The target was an RNA-binding S4 domain-containing protein from Bdellovibrionota, possibly a single domain of it: MQDFIPPKPPKSFRIVLELNRSEKRLDAVLLAAIKAQSEDLNLREITRTQYKELFKDGKILIKGQRATPSSSVAKGVTYVDILGFKNK

The starting binder was an antibody Fv: VH: QVQLVQSGAEVKKPGSSVKVSCKASGGNFDLNLFSWVRQAPGQGLEYLGEVAVALGTTNYNKKFKGRVTITADKSTSTAYMELSSLRSEDTAVYYCARSNSLIIRTIPRSEYWGQGTMVTVSS VL: DVVMTQSPLSLPVTLGQPASISCRSSQSLLLSDGSNYLNWFQQRPGQSPRRLIYKASNRDSGVPDRFSGSGSGTDFTLKISRVEAEDVGVYYCMQDLADPWTFGQGTKLEIK

Backbone model:
């Protein structure tokens, strides 16, 4: 059966990660995913500074909870929600 | 137009090392996973390990007890596998394979294989 | 290591007839994300391996629909609905759930 899909927060951008292996650092995995996607090209051009601010401001969520850069990411599917990014 | 071209066949003596290259063209090298698989003559497939280029992470089959080192060079779009302390049992065709390191959207999964590199270990 | 056991190891088949290959794993390949981490590969004579099926039942890009995968947990099957001459080769199942990733022994498919 399909795993539970967490509710998507309003006005968020959802990245669905699918990993062949668990990884120790969410920030590395998520940045690679942001650079690989083509759905939001402004997000793809995020700077390192802007990216760090998303974590600092609690705008990166997994299952509705604030994620940290050092969070591990499990093998398989993980839903990551990014709140309120606009390329300024 | 994605291609993987591996370095040529090698004949090696026991106790030495071999480094096989896998040059990628097309696509985005940084977003790829490079895996290495070998096949002894007349036998099946055996996984050696992988590198996820963008993540900088590696994973190795523990059977080889640290004899395998897998690297990637972004500047040349080339993945490498080095096998040290060679034994006659390491005689095999070595394949590299290139796939998406992350599956994010509806982009179809893809996997491309090099042509294989014969490594012969003999006295 | 997870042991992958294929049967049969040799599969002569009449052109145009169906073929079926079984793969059994020594532990469940079902992960909590609901996916079975079981792949099928084809290796034609003199060629590199090619992935046909990932996650037990999904065809890889460019794979003909006469190939289908099924099964869950420890028992998996690759089916070819109508064997063509180009299907000659060795077929491997492979698990990518547990380290190290392991292959079955292979099933050699031949036209009789």
């Amino acid at each position: 059966m399909q795993d539970f899909i967490p509710p998507k927060p309003p006005k968020s951008f959802r990245i669905v990660l699918e990993l062949n292996r668990s990884e120790k650092r969410l920030d590395a995995v998520l940045l690679a995913a942001i650079k690989a996607q083509s759905e939001d090209l402004n997000l793809r051009e995020i700077t390192r500074t802007q990216y760090k601010e998303l974590f600092k401001d609690g705008k990166i969520l997994i299952k509705g909870q604030r994620a940290t850069p050092s969070s591990s990411v499990a093998k398989g599917v993980t839903y990551v929600d990014i709140l309120g990014f606009k390329n300024k | 137009q994605v291609q993987l071209v591996q370095s040529g066949a090698e004949v090696k003596k026991p106790g030495s090392s071999v480094k096989v290259s896998c040059k990628a063209s097309g696509g985005n090298f940084d977003l790829n996973l490079f895996s290495w698989v070998r096949q002894a003559p007349g036998q099946g497939l055996e996984y050696l390990g992988e590198v996820a280029v963008a993540l900088g992470t590696t994973n190795y089959n523990k059977k080889f007890k640290g004899r395998v080192t897998i690297t990637a060079d972004k500047s040349t779009s080339t993945a490498y596998m080095e096998l040290s302390s060679l034994r006659s049992e390491d005689t095999a065709v070595y394949y590299c394979a290139r796939s998406n390191s992350l599956i994010i959207r509806t982009i179809p999964r893809s996997e491309y294989w090099g042509q294989g590199t014969m490594v012969t270990v003999s006295s | 290591d997870v042991v992958m056991t294929q049967s049969p190891l040799s599969l002569p088949v009449t052109l145009g007839q169906p073929a079926s290959i079984s793969c059994r794993s020594s532990q469940s390949l079902l992960l909590s994300d609901g996916s079975n981490y079981l792949n099928w590969f084809q290796q034609r004579p003199g060629q590199s391996p090619r992935r046909l099926i990932y996650k037990a039942s999904n065809r890889d890009s460019g794979v003909p629909d006469r190939f289908s995968g099924s099964g869950s947990g420890t028992d998996f099957t690759l089916k070819i609905s109508r064997v063509e001459a180009e299907d000659v080769g060795v077929y491997y199942c492979m698990q990518d759930l547990a380290d190290p990733w392991t292959f079955g022994q292979g099933t050699k498919l031949e036209i009789k």

The site centred on a target strand and loop carrying Glu18, Asn20, Arg21 and Glu23. It also took in a nonpolar helical face from Val29 to Ala36 and a loop around Lys75. Binder residues are labelled heavy or light and numbered sequentially along each chain; unlabelled residues are the target's. All structures and outcomes were computed, and nothing was measured at the bench. Each variant was built on, and compared with, the best design so far, called the template.

The first replacement, heavy R105V, changed a CDR-H3 arginine that only grazed target Val16. The variant ranked level with the template. Valine rested against Val16, but heavy Ile103 lost its packing with Glu18, so the changes may have cancelled.

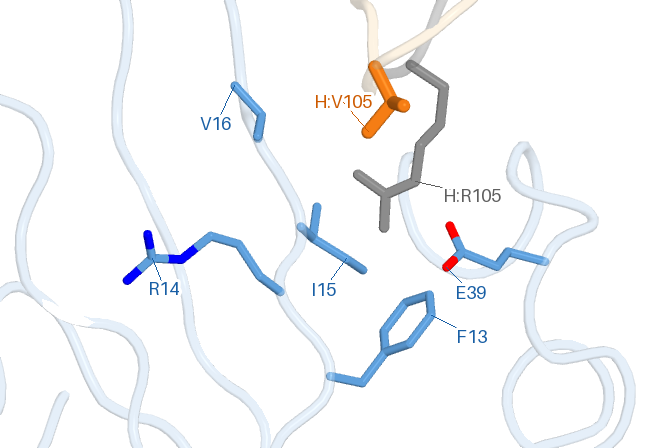
Heavy R105V is shown with the old side chain gray, the new one orange and target residues, including Val16 and Glu39, blue. Each close-up shows one of several predicted models, with close polar atoms joined by dashes; the text counts only contacts that most of the models share.

Light Y37M exchanged a CDR-L1 tyrosine that lay against target Lys75. Predicted affinity was essentially unchanged. Methionine hardly reached the lysine, although hydrogen bonds appeared from light Asp33 to the Val77 backbone and from the light Leu97 backbone to Lys75, perhaps compensating for the lost ring.

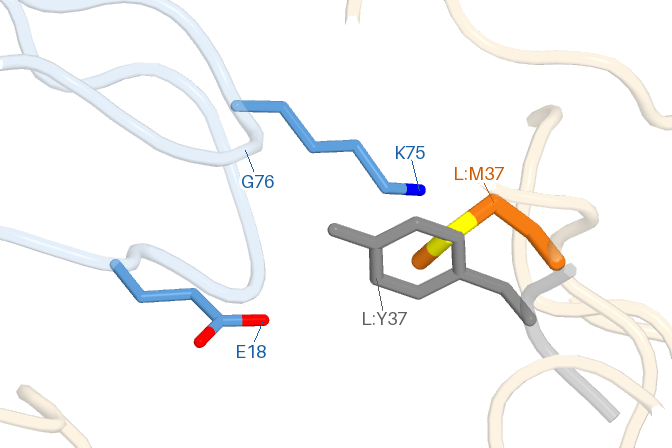
Light Y37M is shown with target Glu18, Lys75 and Gly76.

Heavy I103W enlarged a CDR-H3 isoleucine that leaned on target Glu18 and shared a backbone-to-backbone hydrogen bond with it. The replacement was predicted to be tolerated, without gain. Tryptophan shifted its packing to Leu19 and kept the bond, suggesting that the main chain mattered more here than the side chain.

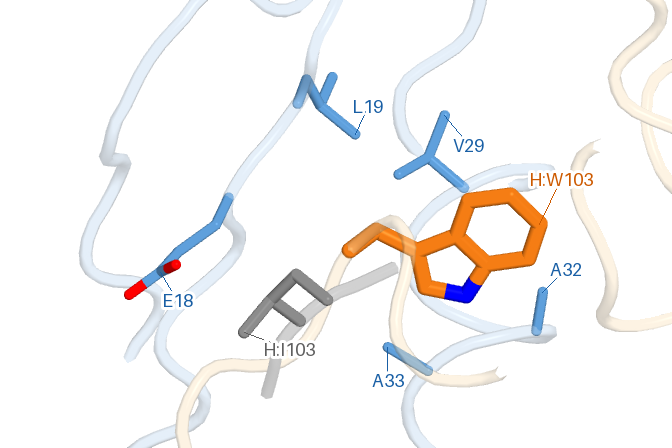
Heavy I103W appears with target Glu18, Leu19, Val29, Ala32 and Ala33.

Heavy R105H put histidine in place of the arginine at the edge of target Val16. The ranking hardly moved. Histidine contacted Val16 and hydrogen-bonded to Glu18, and the contacts did not explain why these additions brought no benefit.

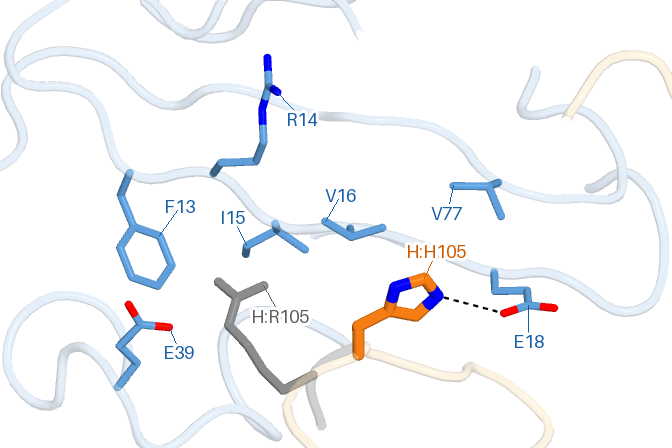
Heavy R105H is drawn among target residues including Val16, Glu18 and Glu39.

Heavy I103R introduced a positive charge where isoleucine had lain along target Glu18. There was neither a predicted gain nor a loss. Arginine retained the backbone bond and added a salt bridge to Glu18. That glutamate already paired with heavy Arg109 and light Lys55, so another cation probably had little to offer.

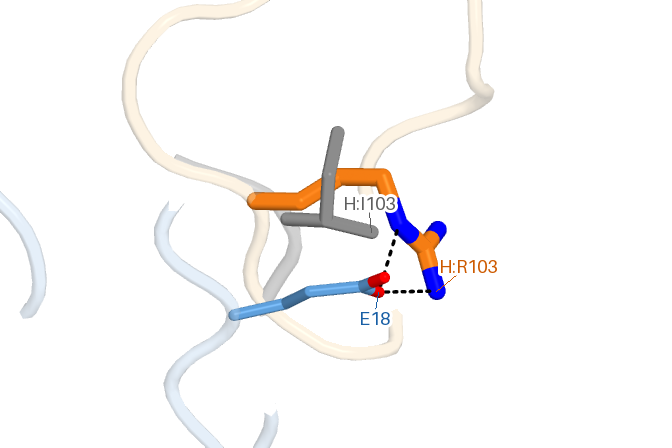
Heavy I103R is shown beside target Glu18.

Heavy N100Q lengthened a CDR-H3 asparagine in marginal contact with target Asn20. The variant matched the template in silico. A backbone hydrogen bond formed with Asn20, but was apparently worth little by itself.

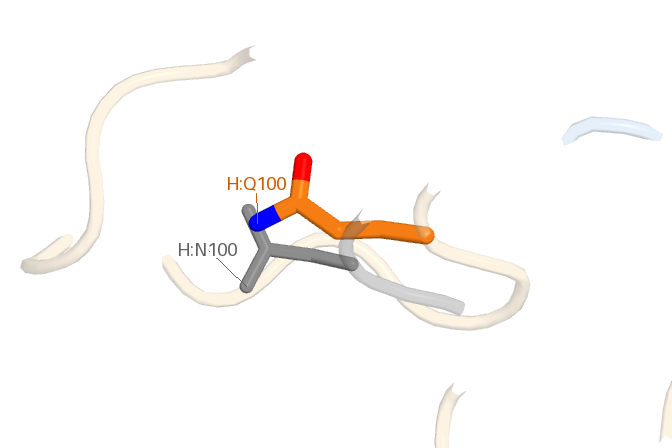
Heavy N100Q is shown with no target residue near enough to draw.

Light L31D placed an acid in CDR-L1, where leucine had rested on target Lys75. Predicted affinity decreased. Aspartate found no stable target contact despite the nearby positive charge. The likely cost was lost packing, together with a carboxylate left near the interface without a partner.

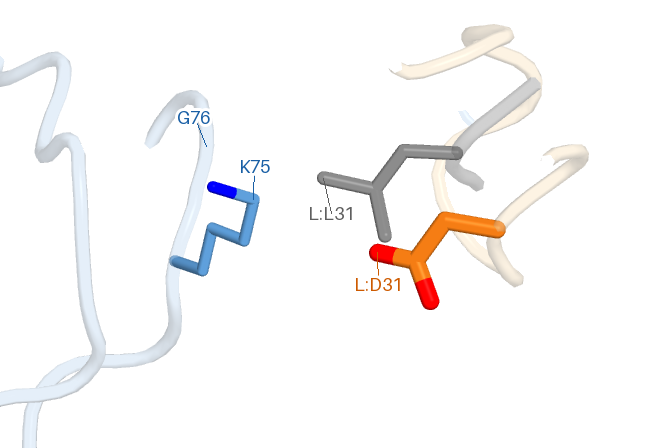
Light L31D appears with target Lys75 and Gly76.

Light L97Q substituted a neutral amide for a CDR-L3 leucine that also sat against target Lys75. This variant ranked higher and became the template. Glutamine only brushed the lysine, while contacts appeared in CDR-H3: heavy Ile104 met Leu17, heavy Arg105 met Glu39, and the heavy Asn100 backbone bonded to Asn20. The Fv may have settled differently on the target, since the glutamine's own contacts did not account for the improvement.

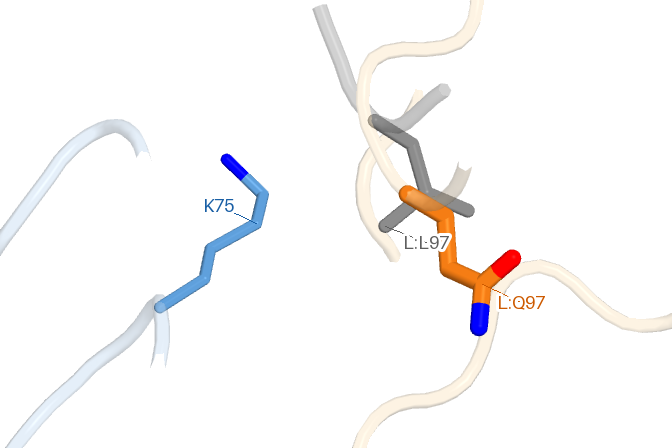
Light L97Q is drawn next to target Lys75.

Heavy I104K put a charge at a CDR-H3 position where isoleucine nestled among target Leu17, Ala33, Ala36 and Gln37. The predicted loss was large. Lysine held no steady contact, heavy Leu102 left Ala32, and the backbone bond between heavy Ile103 and Glu18 disappeared. This mostly nonpolar patch probably could not accommodate a charge, and the neighbouring loop residues loosened as a result.

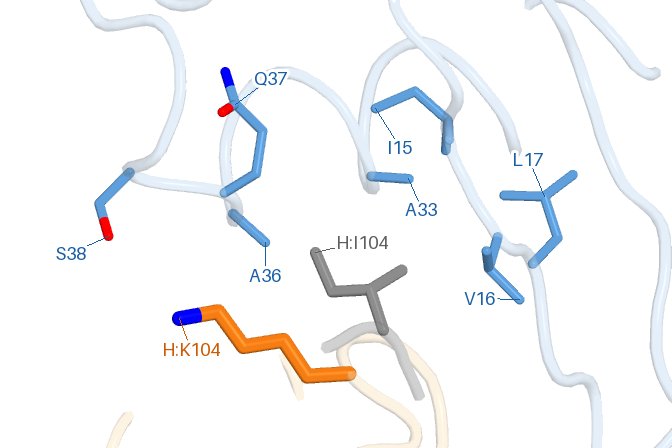
Heavy I104K is shown with target residues including Leu17, Ala33, Ala36 and Gln37.

Heavy T57R replaced a CDR-H2 threonine that touched and hydrogen-bonded to target Glu23. It outperformed the template in silico and was carried forward with light L97Q. Arginine formed a salt bridge with Glu23, hydrogen-bonded to Asn20 and lay along Arg21 and Glu23. Its reach and charge pairing presumably outweighed repulsion from the nearby Arg21.

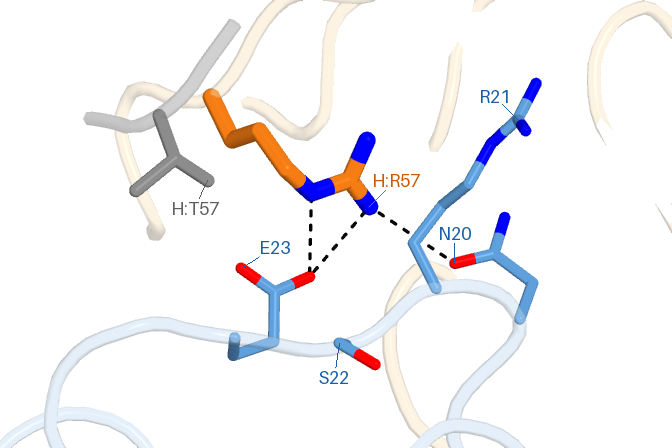
Heavy T57R appears with target Asn20, Arg21, Ser22 and Glu23.

Heavy S101G removed a CDR-H3 side chain at a position that skimmed target Leu19 and Asn20. Predicted affinity stayed about the same. Glycine made no lasting contact. Heavy Arg105 engaged Val16 and Glu18 while heavy Leu102 and heavy Ile104 released Leu17, which looked like an even trade.

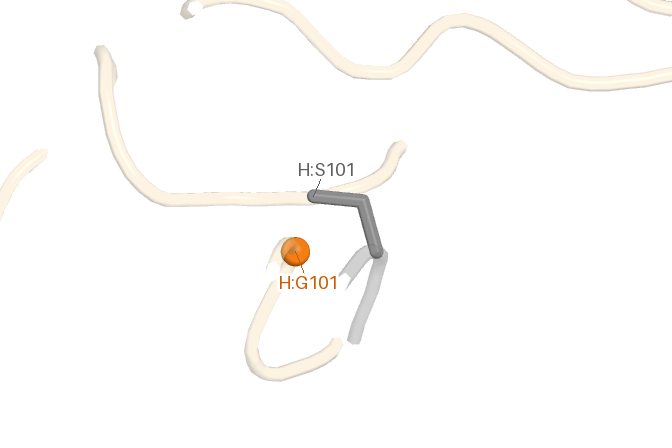
Heavy S101G is shown without target residues, none being close enough to draw.

Light W101Y reduced the size of a CDR-L3 aromatic that lay against target Asn20 and Arg21. The variant ranked alongside the template. Tyrosine gave up Asn20 but stayed on Arg21 and hydrogen-bonded to it, while heavy Ser101 gained a backbone bond with Asn20. Either ring seemed able to support the arginine.

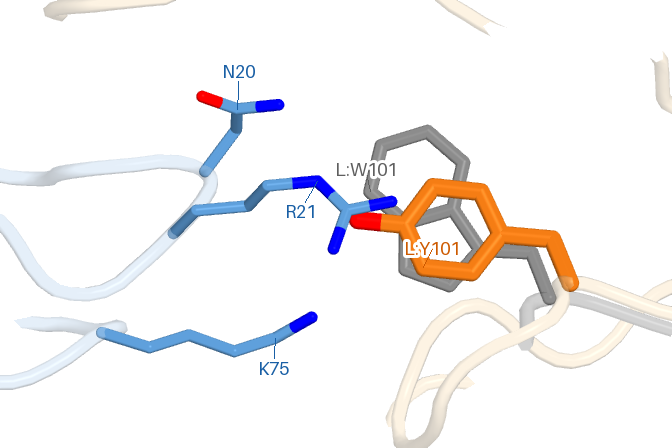
Light W101Y is drawn with target Asn20, Arg21 and Lys75.

Light S32T added a methyl group to a CDR-L1 serine that scarcely reached target Met1. It was predicted to be neutral. Threonine had no consistent target contact, as might be expected at the rim of the interface.

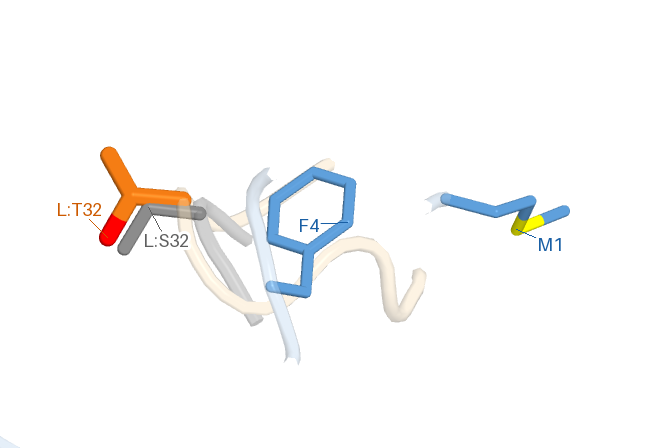
Light S32T appears with target Met1 and Phe4.

Light D96N neutralised a CDR-L3 aspartate whose backbone hydrogen-bonded to target Lys75. No clear change in predicted affinity followed. The bond persisted, and the light Gln97 backbone formed another to Lys75. The negative charge was apparently dispensable for this main-chain interaction.

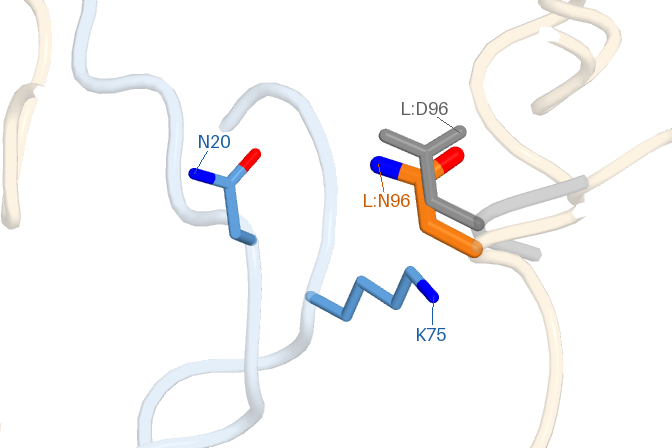
Light D96N is shown with target Asn20 and Lys75.

Light L31N exchanged the CDR-L1 leucine lying on target Lys75 for asparagine. Predicted affinity increased, and the replacement joined the template. Asparagine hydrogen-bonded to the Lys75 backbone and light Asp33 settled against Gly76, although heavy Tyr47 lost its hydrogen bond to Arg21. Unlike leucine or aspartate, asparagine has a side chain that can donate a hydrogen bond to a backbone carbonyl. That plausibly set it apart, though aspartate had been tested on an earlier template.

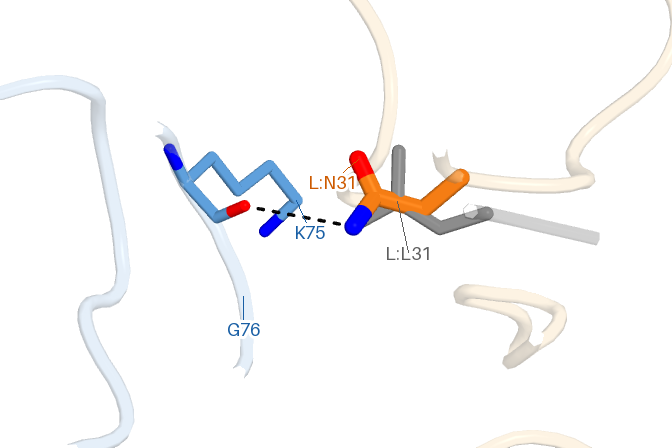
Light L31N is drawn beside target Lys75 and Gly76.

Heavy I104K was tried on this updated template, where the isoleucine contacted target Leu17, Ala36 and Gln37. It was predicted to be damaging. Lysine again lacked a stable contact, the heavy Ile103 backbone again let go of Glu18, and heavy Leu102 lost Leu17. The repeated pattern supported the view that the isoleucine anchored CDR-H3.

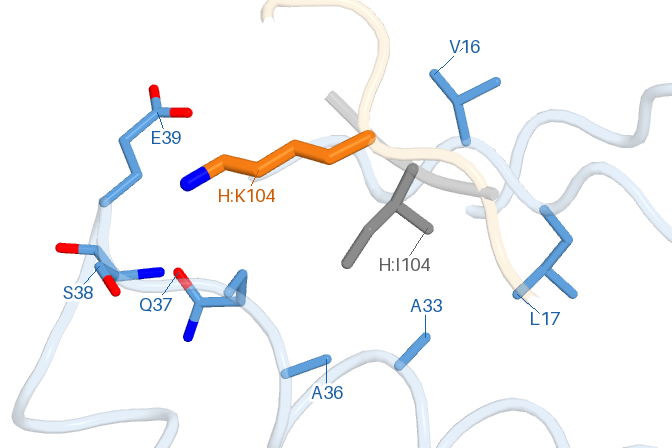
Heavy I104K appears among target residues including Leu17, Ala36, Gln37 and Glu39.

The best design combined heavy T57R, light L31N and light L97Q: VH: QVQLVQSGAEVKKPGSSVKVSCKASGGNFDLNLFSWVRQAPGQGLEYLGEVAVALGRTNYNKKFKGRVTITADKSTSTAYMELSSLRSEDTAVYYCARSNSLIIRTIPRSEYWGQGTMVTVSS VL: DVVMTQSPLSLPVTLGQPASISCRSSQSLLNSDGSNYLNWFQQRPGQSPRRLIYKASNRDSGVPDRFSGSGSGTDFTLKISRVEAEDVGVYYCMQDQADPWTFGQGTKLEIK

It ranked far higher than the starting Fv, and its interface was predicted with confidence.

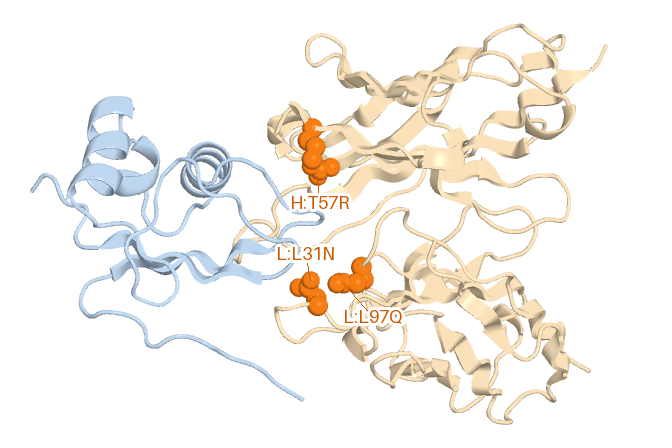
The final complex is shown with the target pale blue, the binder pale orange and side chains that differ from the start as orange spheres.

Overall, the predictions favored nonpolar side chains at heavy 102 and heavy 104, facing target Leu17 and the alanine-rich helix. Between them, heavy 103 supplied a backbone bond to Glu18 and accepted quite different side chains. Around this core, the preferred design matched charges: heavy Arg57 with Glu23, heavy Arg109 and light Lys55 with Glu18, and heavy Glu50 and light Asp99 with Arg21, which also had an aromatic neighbour at light 101. Of those salt bridges, only the one at heavy 57 was probed directly.

Near target Lys75, the predictions favored neutral amides over leucine at light 31 and light 97. Extra contacts from heavy 100, heavy 103 or heavy 105 brought no predicted gain. The choices to avoid were aspartate at light 31 and, above all, lysine in place of the nonpolar anchor at heavy 104.